Scientist: The target is histone H1 from Bacteroidota: MEEKFAQLKSIVTILETDMEKFVHKGNKSAGIRLRKNLQEMRELAADLRKEILATRNNTKMKVKV
The starting antibody Fv is: VH: QVQLVQSGAEVKKPGASVKVSCKASGYLSKDDRIHWVRQAPGQGLEWMGRIWIEANLTKYAPRLQDRVTMTRDTSTSTVYMELSSLRSEDTAVYYCARDDGDNNLYWGQGTTVTVSS VL: DVVMTQSPLSLPVTLGQPASISCKSSQSLVDEDGDTSLNWFQQRPGQSPRRLIYWVSNRDSGVPDRFSGSGSGTDFTLKISRVEAEDVGVYYCMQSHGKHSTFGQGTRLEIK

The two are predicted to dock like this:
Amino acid sequence: MEEKFAQLKSIVTILETDMEKFVHKGNKSAGIRLRKNLQEMRELAADLRKEILATRNNTKMKVKV
Amino acid sequence: QVQLVQSGAEVKKPGASVKVSCKASGYLSKDDRIHWVRQAPGQGLEWMGRIWIEANLTKYAPRLQDRVTMTRDTSTSTVYMELSSLRSEDTAVYYCARDDGDNNLYWGQGTTVTVSS
Amino acid sequence: DVVMTQSPLSLPVTLGQPASISCKSSQSLVDEDGDTSLNWFQQRPGQSPRRLIYWVSNRDSGVPDRFSGSGSGTDFTLKISRVEAEDVGVYYCMQSHGKHSTFGQGTRLEIK
Repeated sequence: MEEKFAQLKSIVTILETDMEKFVHKGNKSAGIRLRKNLQEMRELAADLRKEILATRNNTKMKVKV
Repeated sequence: QVQLVQSGAEVKKPGASVKVSCKASGYLSKDDRIHWVRQAPGQGLEWMGRIWIEANLTKYAPRLQDRVTMTRDTSTSTVYMELSSLRSEDTAVYYCARDDGDNNLYWGQGTTVTVSS
Repeated sequence: DVVMTQSPLSLPVTLGQPASISCKSSQSLVDEDGDTSLNWFQQRPGQSPRRLIYWVSNRDSGVPDRFSGSGSGTDFTLKISRVEAEDVGVYYCMQSHGKHSTFGQGTRLEIK
């Protein structure tokens, strides 16, 4: 759980250069890479959401005896 | 100029682990990903997984995900593929391939791993 | 898991003649951007693989123009307009559409 959160933070930092190239320099290749890399972040975030739900549900199962 | 150099051939017994290295020369970019592809004798290519080096983010083939681990050492520009619980069917040439994010693909020379009793 | 099926698996060809290799995927390879992540690789005897074609039809740097790729959705073709002796080897299609890449079984091209 914590490792995935740290990876999300790291990827945002990695994307800063291509964000600058795309927004301020019109670099089309940077836009393509941004979308590819953001898709990997989306998958990682979805995995983290699943882990959070599993942890919460274990707490709910304990209460429901 | 980009060059990938892999570690030397290995002979292992069933049940052991093997760790193959892949070292990149030249500059690594933040988009660099290393793929691992293996080929058993007389067989086709099998994608094993890949690591996005800067993000330390891995994806593994479902058939291998319980036994394969890919790691990196950014200080030496080196990626490692470790395969555990070796079986005879893991006898293969193991290739690393660098995807640089600009549609360029570079291959290592291959590493022969032999698993025999 | 996306299954990639090649045909034929063995392709003997006379020098100077055309060759055609089929690759079919078990599901569409078109992503949400409209891109199709289908690649073709060549492996000459005793060598590392070499990518020929990426995104269905784009030739990699240094690949001769006698190689061409086409197709869409689930059906793809690699064509060699005039086979040369150096083209002997095994050809693989590969998808990179989903989370995991998969190769076809390979097509062995031989000179008759």

Colleague: All structures and outcomes here are computed predictions, with no measurements behind them.

Scientist: Numbering each chain sequentially, with H: for heavy, L: for light and no prefix for the target, what does H:R33Y do?

Colleague: Its predicted effect is strongly negative. In the start, our reference, this CDR-H1 arginine hydrogen-bonds to N37 and forms a salt bridge with E40, despite lying near the positive K36. Tyrosine cannot supply that charge pairing, which may be the problem, but the variant has no reliable pose to inspect.

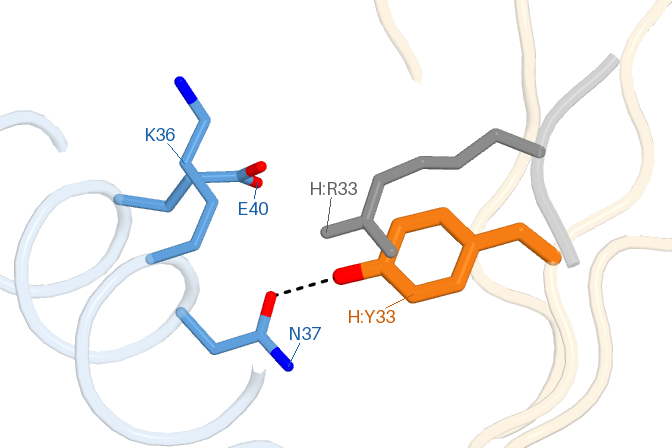
H:R33Y beside K36, N37 and E40, with the old side chain gray, the new one orange and target residues blue. The close-ups each come from a single predicted structure, whose polar contacts are dashed; the text goes by what most predictions agree on, which may be fewer bonds.

Scientist: What about H:R50H+H:E54R, in CDR-H2?

Colleague: That variant is far inferior by the score. In the reference, H:R50 also pairs with E40, while H:E54 rests against I14. Histidine is shorter and mostly neutral, and the other swap reverses a charge. Either could hurt, and the new binding arrangement is uncertain.

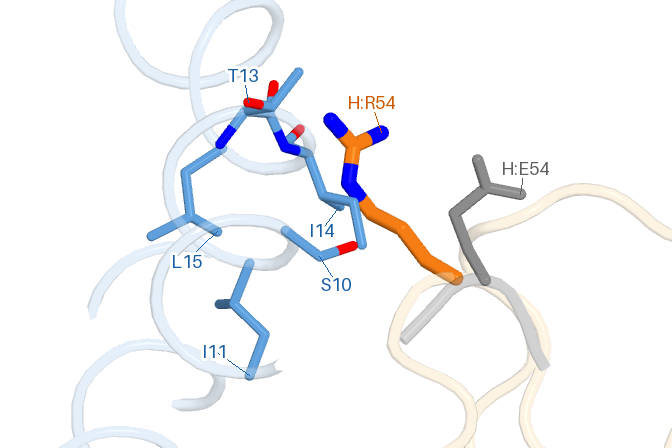
H:E54R laid onto the reference pose, near S10, I11, T13, I14 and L15.

Scientist: And H:G101K+L:E32D?

Colleague: The predicted effect is about neutral. In CDR-L1, the shorter aspartate keeps the salt bridge to R42. In CDR-H3, lysine only grazes target R33, as glycine does. Elsewhere, H:K59 gains a bridge to E40 and H:D102 loses its bridge to target R33. The reference stays.

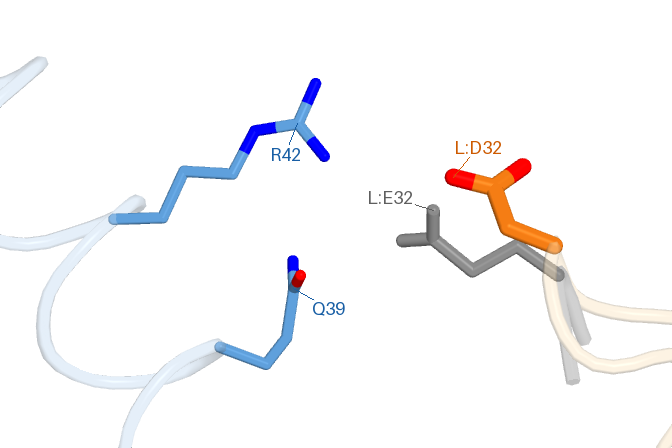
L:E32D with target Q39 and R42.

Scientist: How does H:E54N+H:K59R compare?

Colleague: It is roughly level by the score, so neither CDR-H2 swap is kept. Asparagine lies against I14 as glutamate does, and the longer arginine trades lysine's salt bridge with E43 for one with D47. H:L57 also meets E40, and H:D99 pairs with K36, without a net benefit.

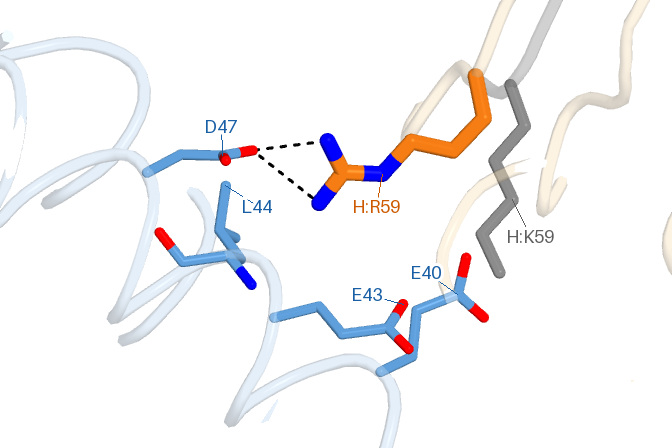
H:K59R among target E40, E43, L44 and D47.

Scientist: What happens with H:D102L alone?

Colleague: Little changes by the score, and the reference stands. This CDR-H3 position exchanges its salt bridge to target R33 for packing against the same residue, while H:D99 gains a bridge to K36. Arginine has a hydrocarbon stretch as well as a charged tip, which may let it accept either partner.

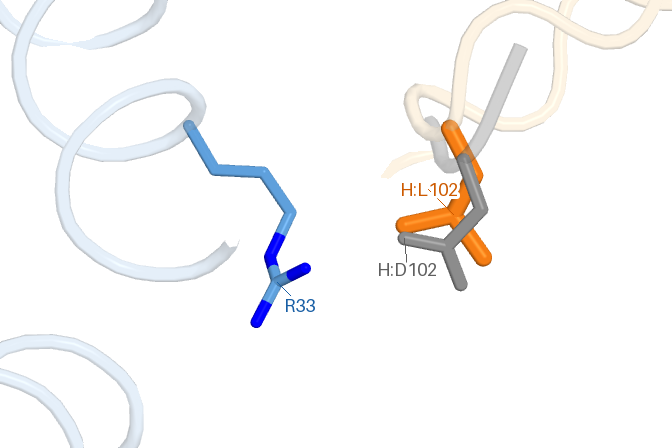
H:D102L next to target R33.

Scientist: Back in CDR-H1, what of H:D31Y+H:R33Q?

Colleague: The predicted effect is very negative. H:D31 ordinarily bridges to target R33 and hydrogen-bonds to N37, though it sits near the acidic D18. These swaps remove both its charge and the H:R33 charge facing E40. No dependable pose emerges, and their contributions cannot be separated.

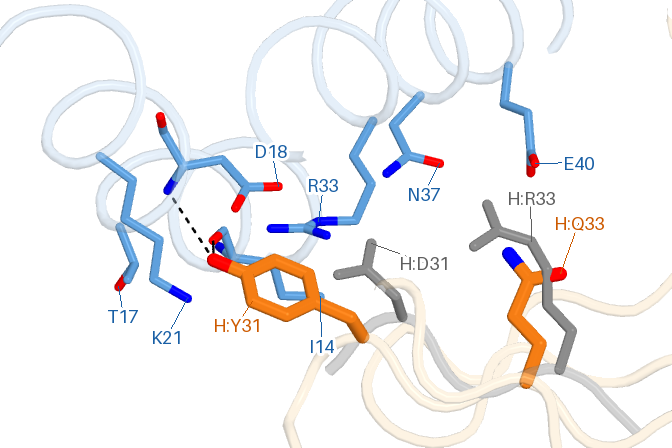
H:D31Y+H:R33Q with target I14, T17, D18, K21, R33, N37 and E40.

Scientist: And H:R33S by itself?

Colleague: By the score, it is far inferior. The binder's placement is again uncertain, but serine has neither the charge nor the reach that arginine brings to E40 and N37. Since a small residue fares as poorly as tyrosine, bulk alone seems an unlikely explanation.

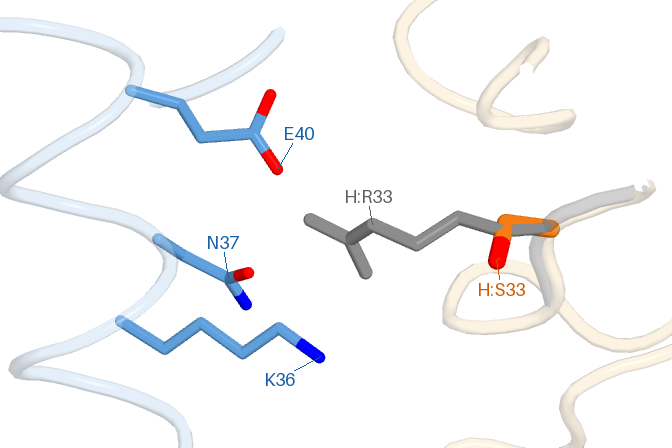
H:R33S superimposed on the reference pose, beside K36, N37 and E40.

Scientist: What does H:D31N+H:W52H give?

Colleague: A negative predicted effect. H:N31 keeps the hydrogen bond to N37, but only packs against target R33 instead of pairing charges. In CDR-H2, tryptophan spreads across I11, I14, N37 and E40, whereas histidine just hydrogen-bonds to N37. Losing that broad cover over helical isoleucines is a plausible cost, although neither swap is isolated. New contacts from H:R33 and H:D99 to K36, and from L:W55 to I32, do not compensate.

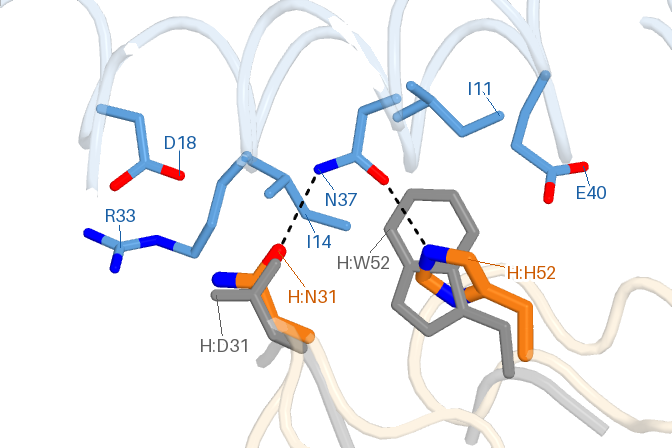
H:D31N+H:W52H with target I11, I14, D18, R33, N37 and E40.

Scientist: How about H:R33H+H:E54A?

Colleague: It is markedly inferior by the score, with no trustworthy pose. Histidine is probably a poor substitute for arginine at N37 and E40, and alanine shortens the side chain resting on I14. The result fits the other H:R33 swaps, leaving alanine's role unknown.

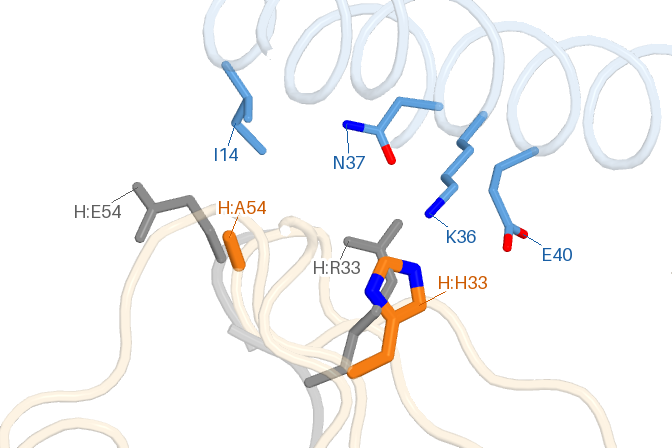
H:R33H+H:E54A near target I14, K36, N37 and E40.

Scientist: And H:R33E+H:R50K?

Colleague: Here the predicted effect is sharply negative. Both reference arginines pair with E40. Lysine preserves one positive charge, but glutamate would put an acid opposite an acid. That repulsion is an inference, because the variant's geometry is unresolved.

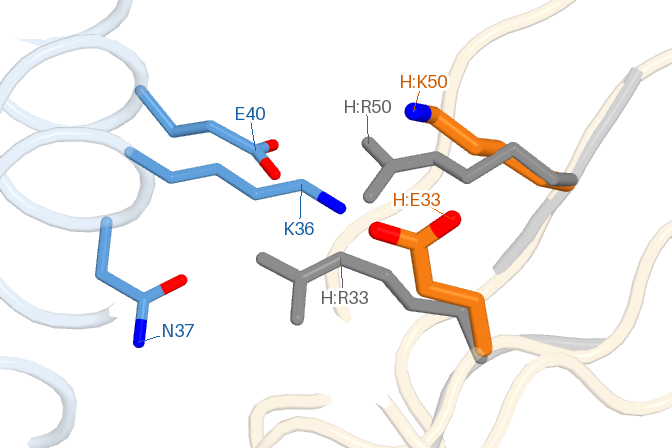
H:R33E+H:R50K laid onto the reference pose, with K36, N37 and E40.

Scientist: What comes of H:K30D+H:E54G?

Colleague: This variant is superior by the score and becomes the reference. In CDR-H1, lysine lies against I14 and T17 and bridges to D18, while aspartate keeps only the I14 contact. Glycine gives up glutamate's packing on I14 and merely brushes it and S10. These thinner contacts do not explain the gain. Glycine might ease the CDR-H2 turn, but either swap could be responsible.

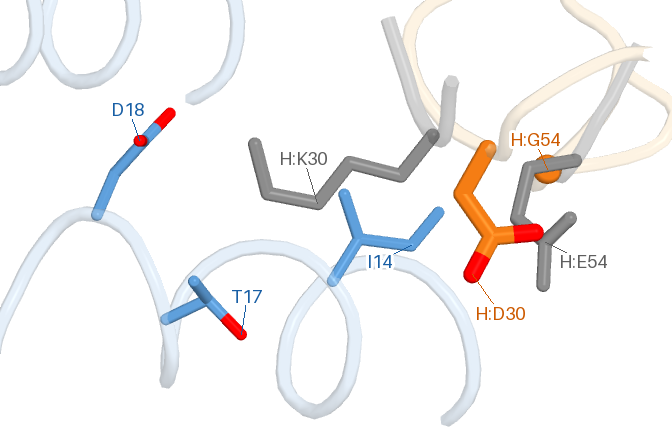
H:K30D+H:E54G beside target I14, T17 and D18.

Scientist: On that background, what does L:K99R do?

Colleague: Its predicted effect is positive, and it joins the reference. The CDR-L3 lysine scarcely reaches E43, whereas arginine settles against it and forms a salt bridge with D47. Its longer reach and broad charged group seem to suit this acidic stretch of helix, despite the positive K50 nearby.

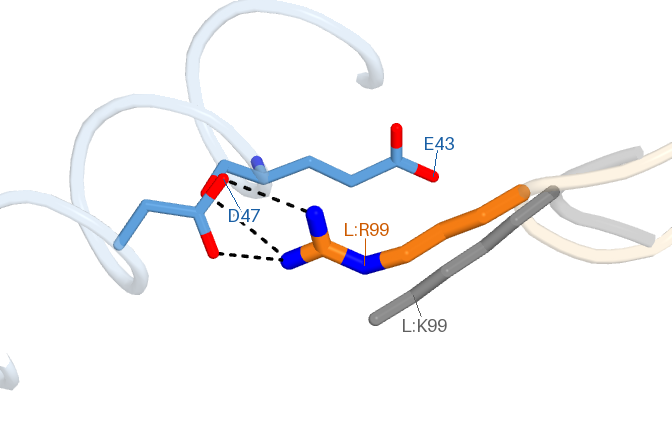
L:K99R with target E43 and D47.

Scientist: How does H:G54I+H:D102E fare?

Colleague: It is far inferior by the score, so both swaps are dropped. Isoleucine adds packing against I14, and glutamate retains aspartate's salt bridge to target R33, so the contacts offer no clear cause. A branched residue might strain the CDR-H2 turn, or the longer acid might shift CDR-H3.

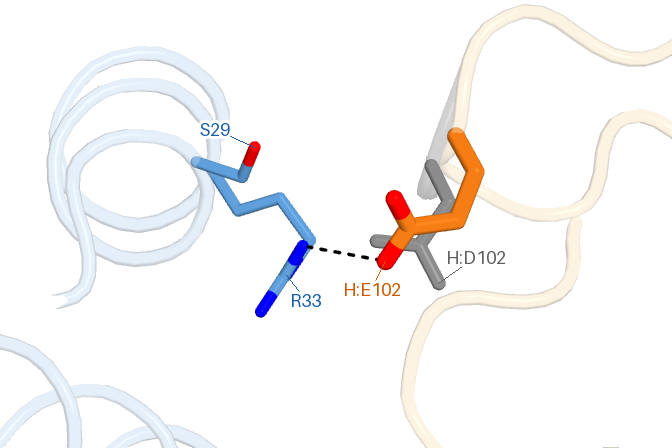
H:D102E near target S29 and R33.

Scientist: What about H:D99L+H:G101N, both in CDR-H3?

Colleague: The predicted effect is positive, and both carry forward. H:D99 bridges to K36 in the outgoing reference, while leucine has no stable target contact. Asparagine, like glycine, only skims target R33, and also brushes D18. H:D102 loses its bridge to target R33, but like-charge encounters disappear too, between H:D31 and D18 and between H:R33 and K36. Reduced repulsion may outweigh the lost bridges, though neither swap can take sole credit.

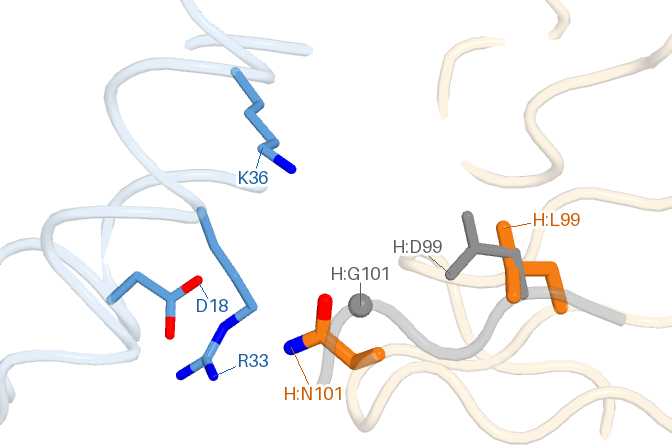
H:D99L+H:G101N with target D18, R33 and K36.

Scientist: And H:D31Q?

Colleague: It is essentially even by the score and is not kept. In this reference, H:D31 only grazes I14. The longer glutamine makes fuller contact with it, to no evident advantage.

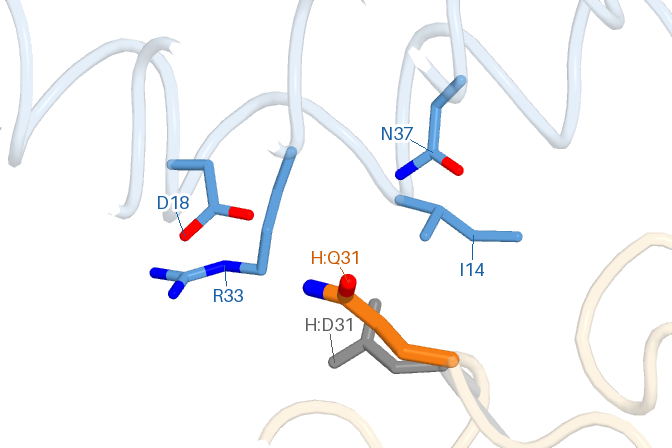
H:D31Q among target I14, D18, R33 and N37.

Scientist: Which design is best overall?

Colleague: The one carrying H:K30D+H:E54G+H:D99L+H:G101N+L:K99R. It is far superior to the start by the score, with moderate confidence in its predicted interface: VH: QVQLVQSGAEVKKPGASVKVSCKASGYLSDDDRIHWVRQAPGQGLEWMGRIWIGANLTKYAPRLQDRVTMTRDTSTSTVYMELSSLRSEDTAVYYCARLDNDNNLYWGQGTTVTVSS VL: DVVMTQSPLSLPVTLGQPASISCKSSQSLVDEDGDTSLNWFQQRPGQSPRRLIYWVSNRDSGVPDRFSGSGSGTDFTLKISRVEAEDVGVYYCMQSHGRHSTFGQGTRLEIK

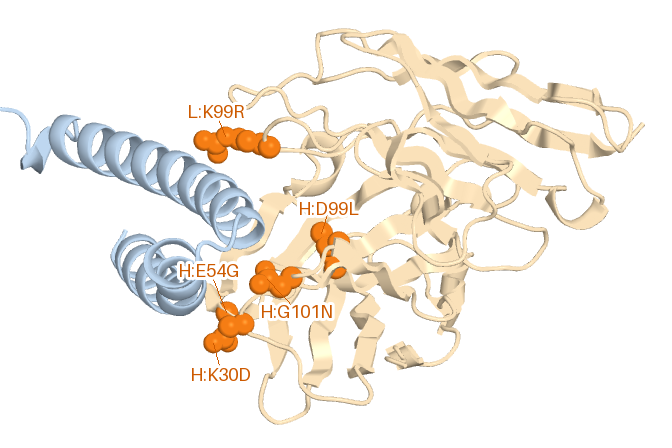
The final complex, with the target pale blue, the binder pale orange and side chains that differ from the start as orange spheres.

Scientist: So what does this target want from a binder?

Colleague: The predictions favor positive side chains along its acidic helical face: H:R33 and H:R50 at E40, H:K59 at E40 and E43, and L:R99 reaching D47. Single swaps support arginine most directly at H:33 and L:99. The acids L:E32 and L:D33 complement the basic patch of R35 and R42.

They also favor a broad aromatic at H:52 over I11 and I14. Around it, H:A55 meets I11, H:D30 meets I14, H:L57 covers L44, and H:N56 makes a backbone hydrogen bond to Q7, while L:W55 rests on K36. Glycine at H:54 looks preferable, though the evidence comes from paired swaps.

They argue against replacing H:R33 and, less directly, against shrinking H:W52, changing H:R50, or combining isoleucine at H:54 with glutamate at H:102. Salt bridges to D18, K36 and target R33 appear expendable, so avoid preserving them at the expense of the contacts around E40.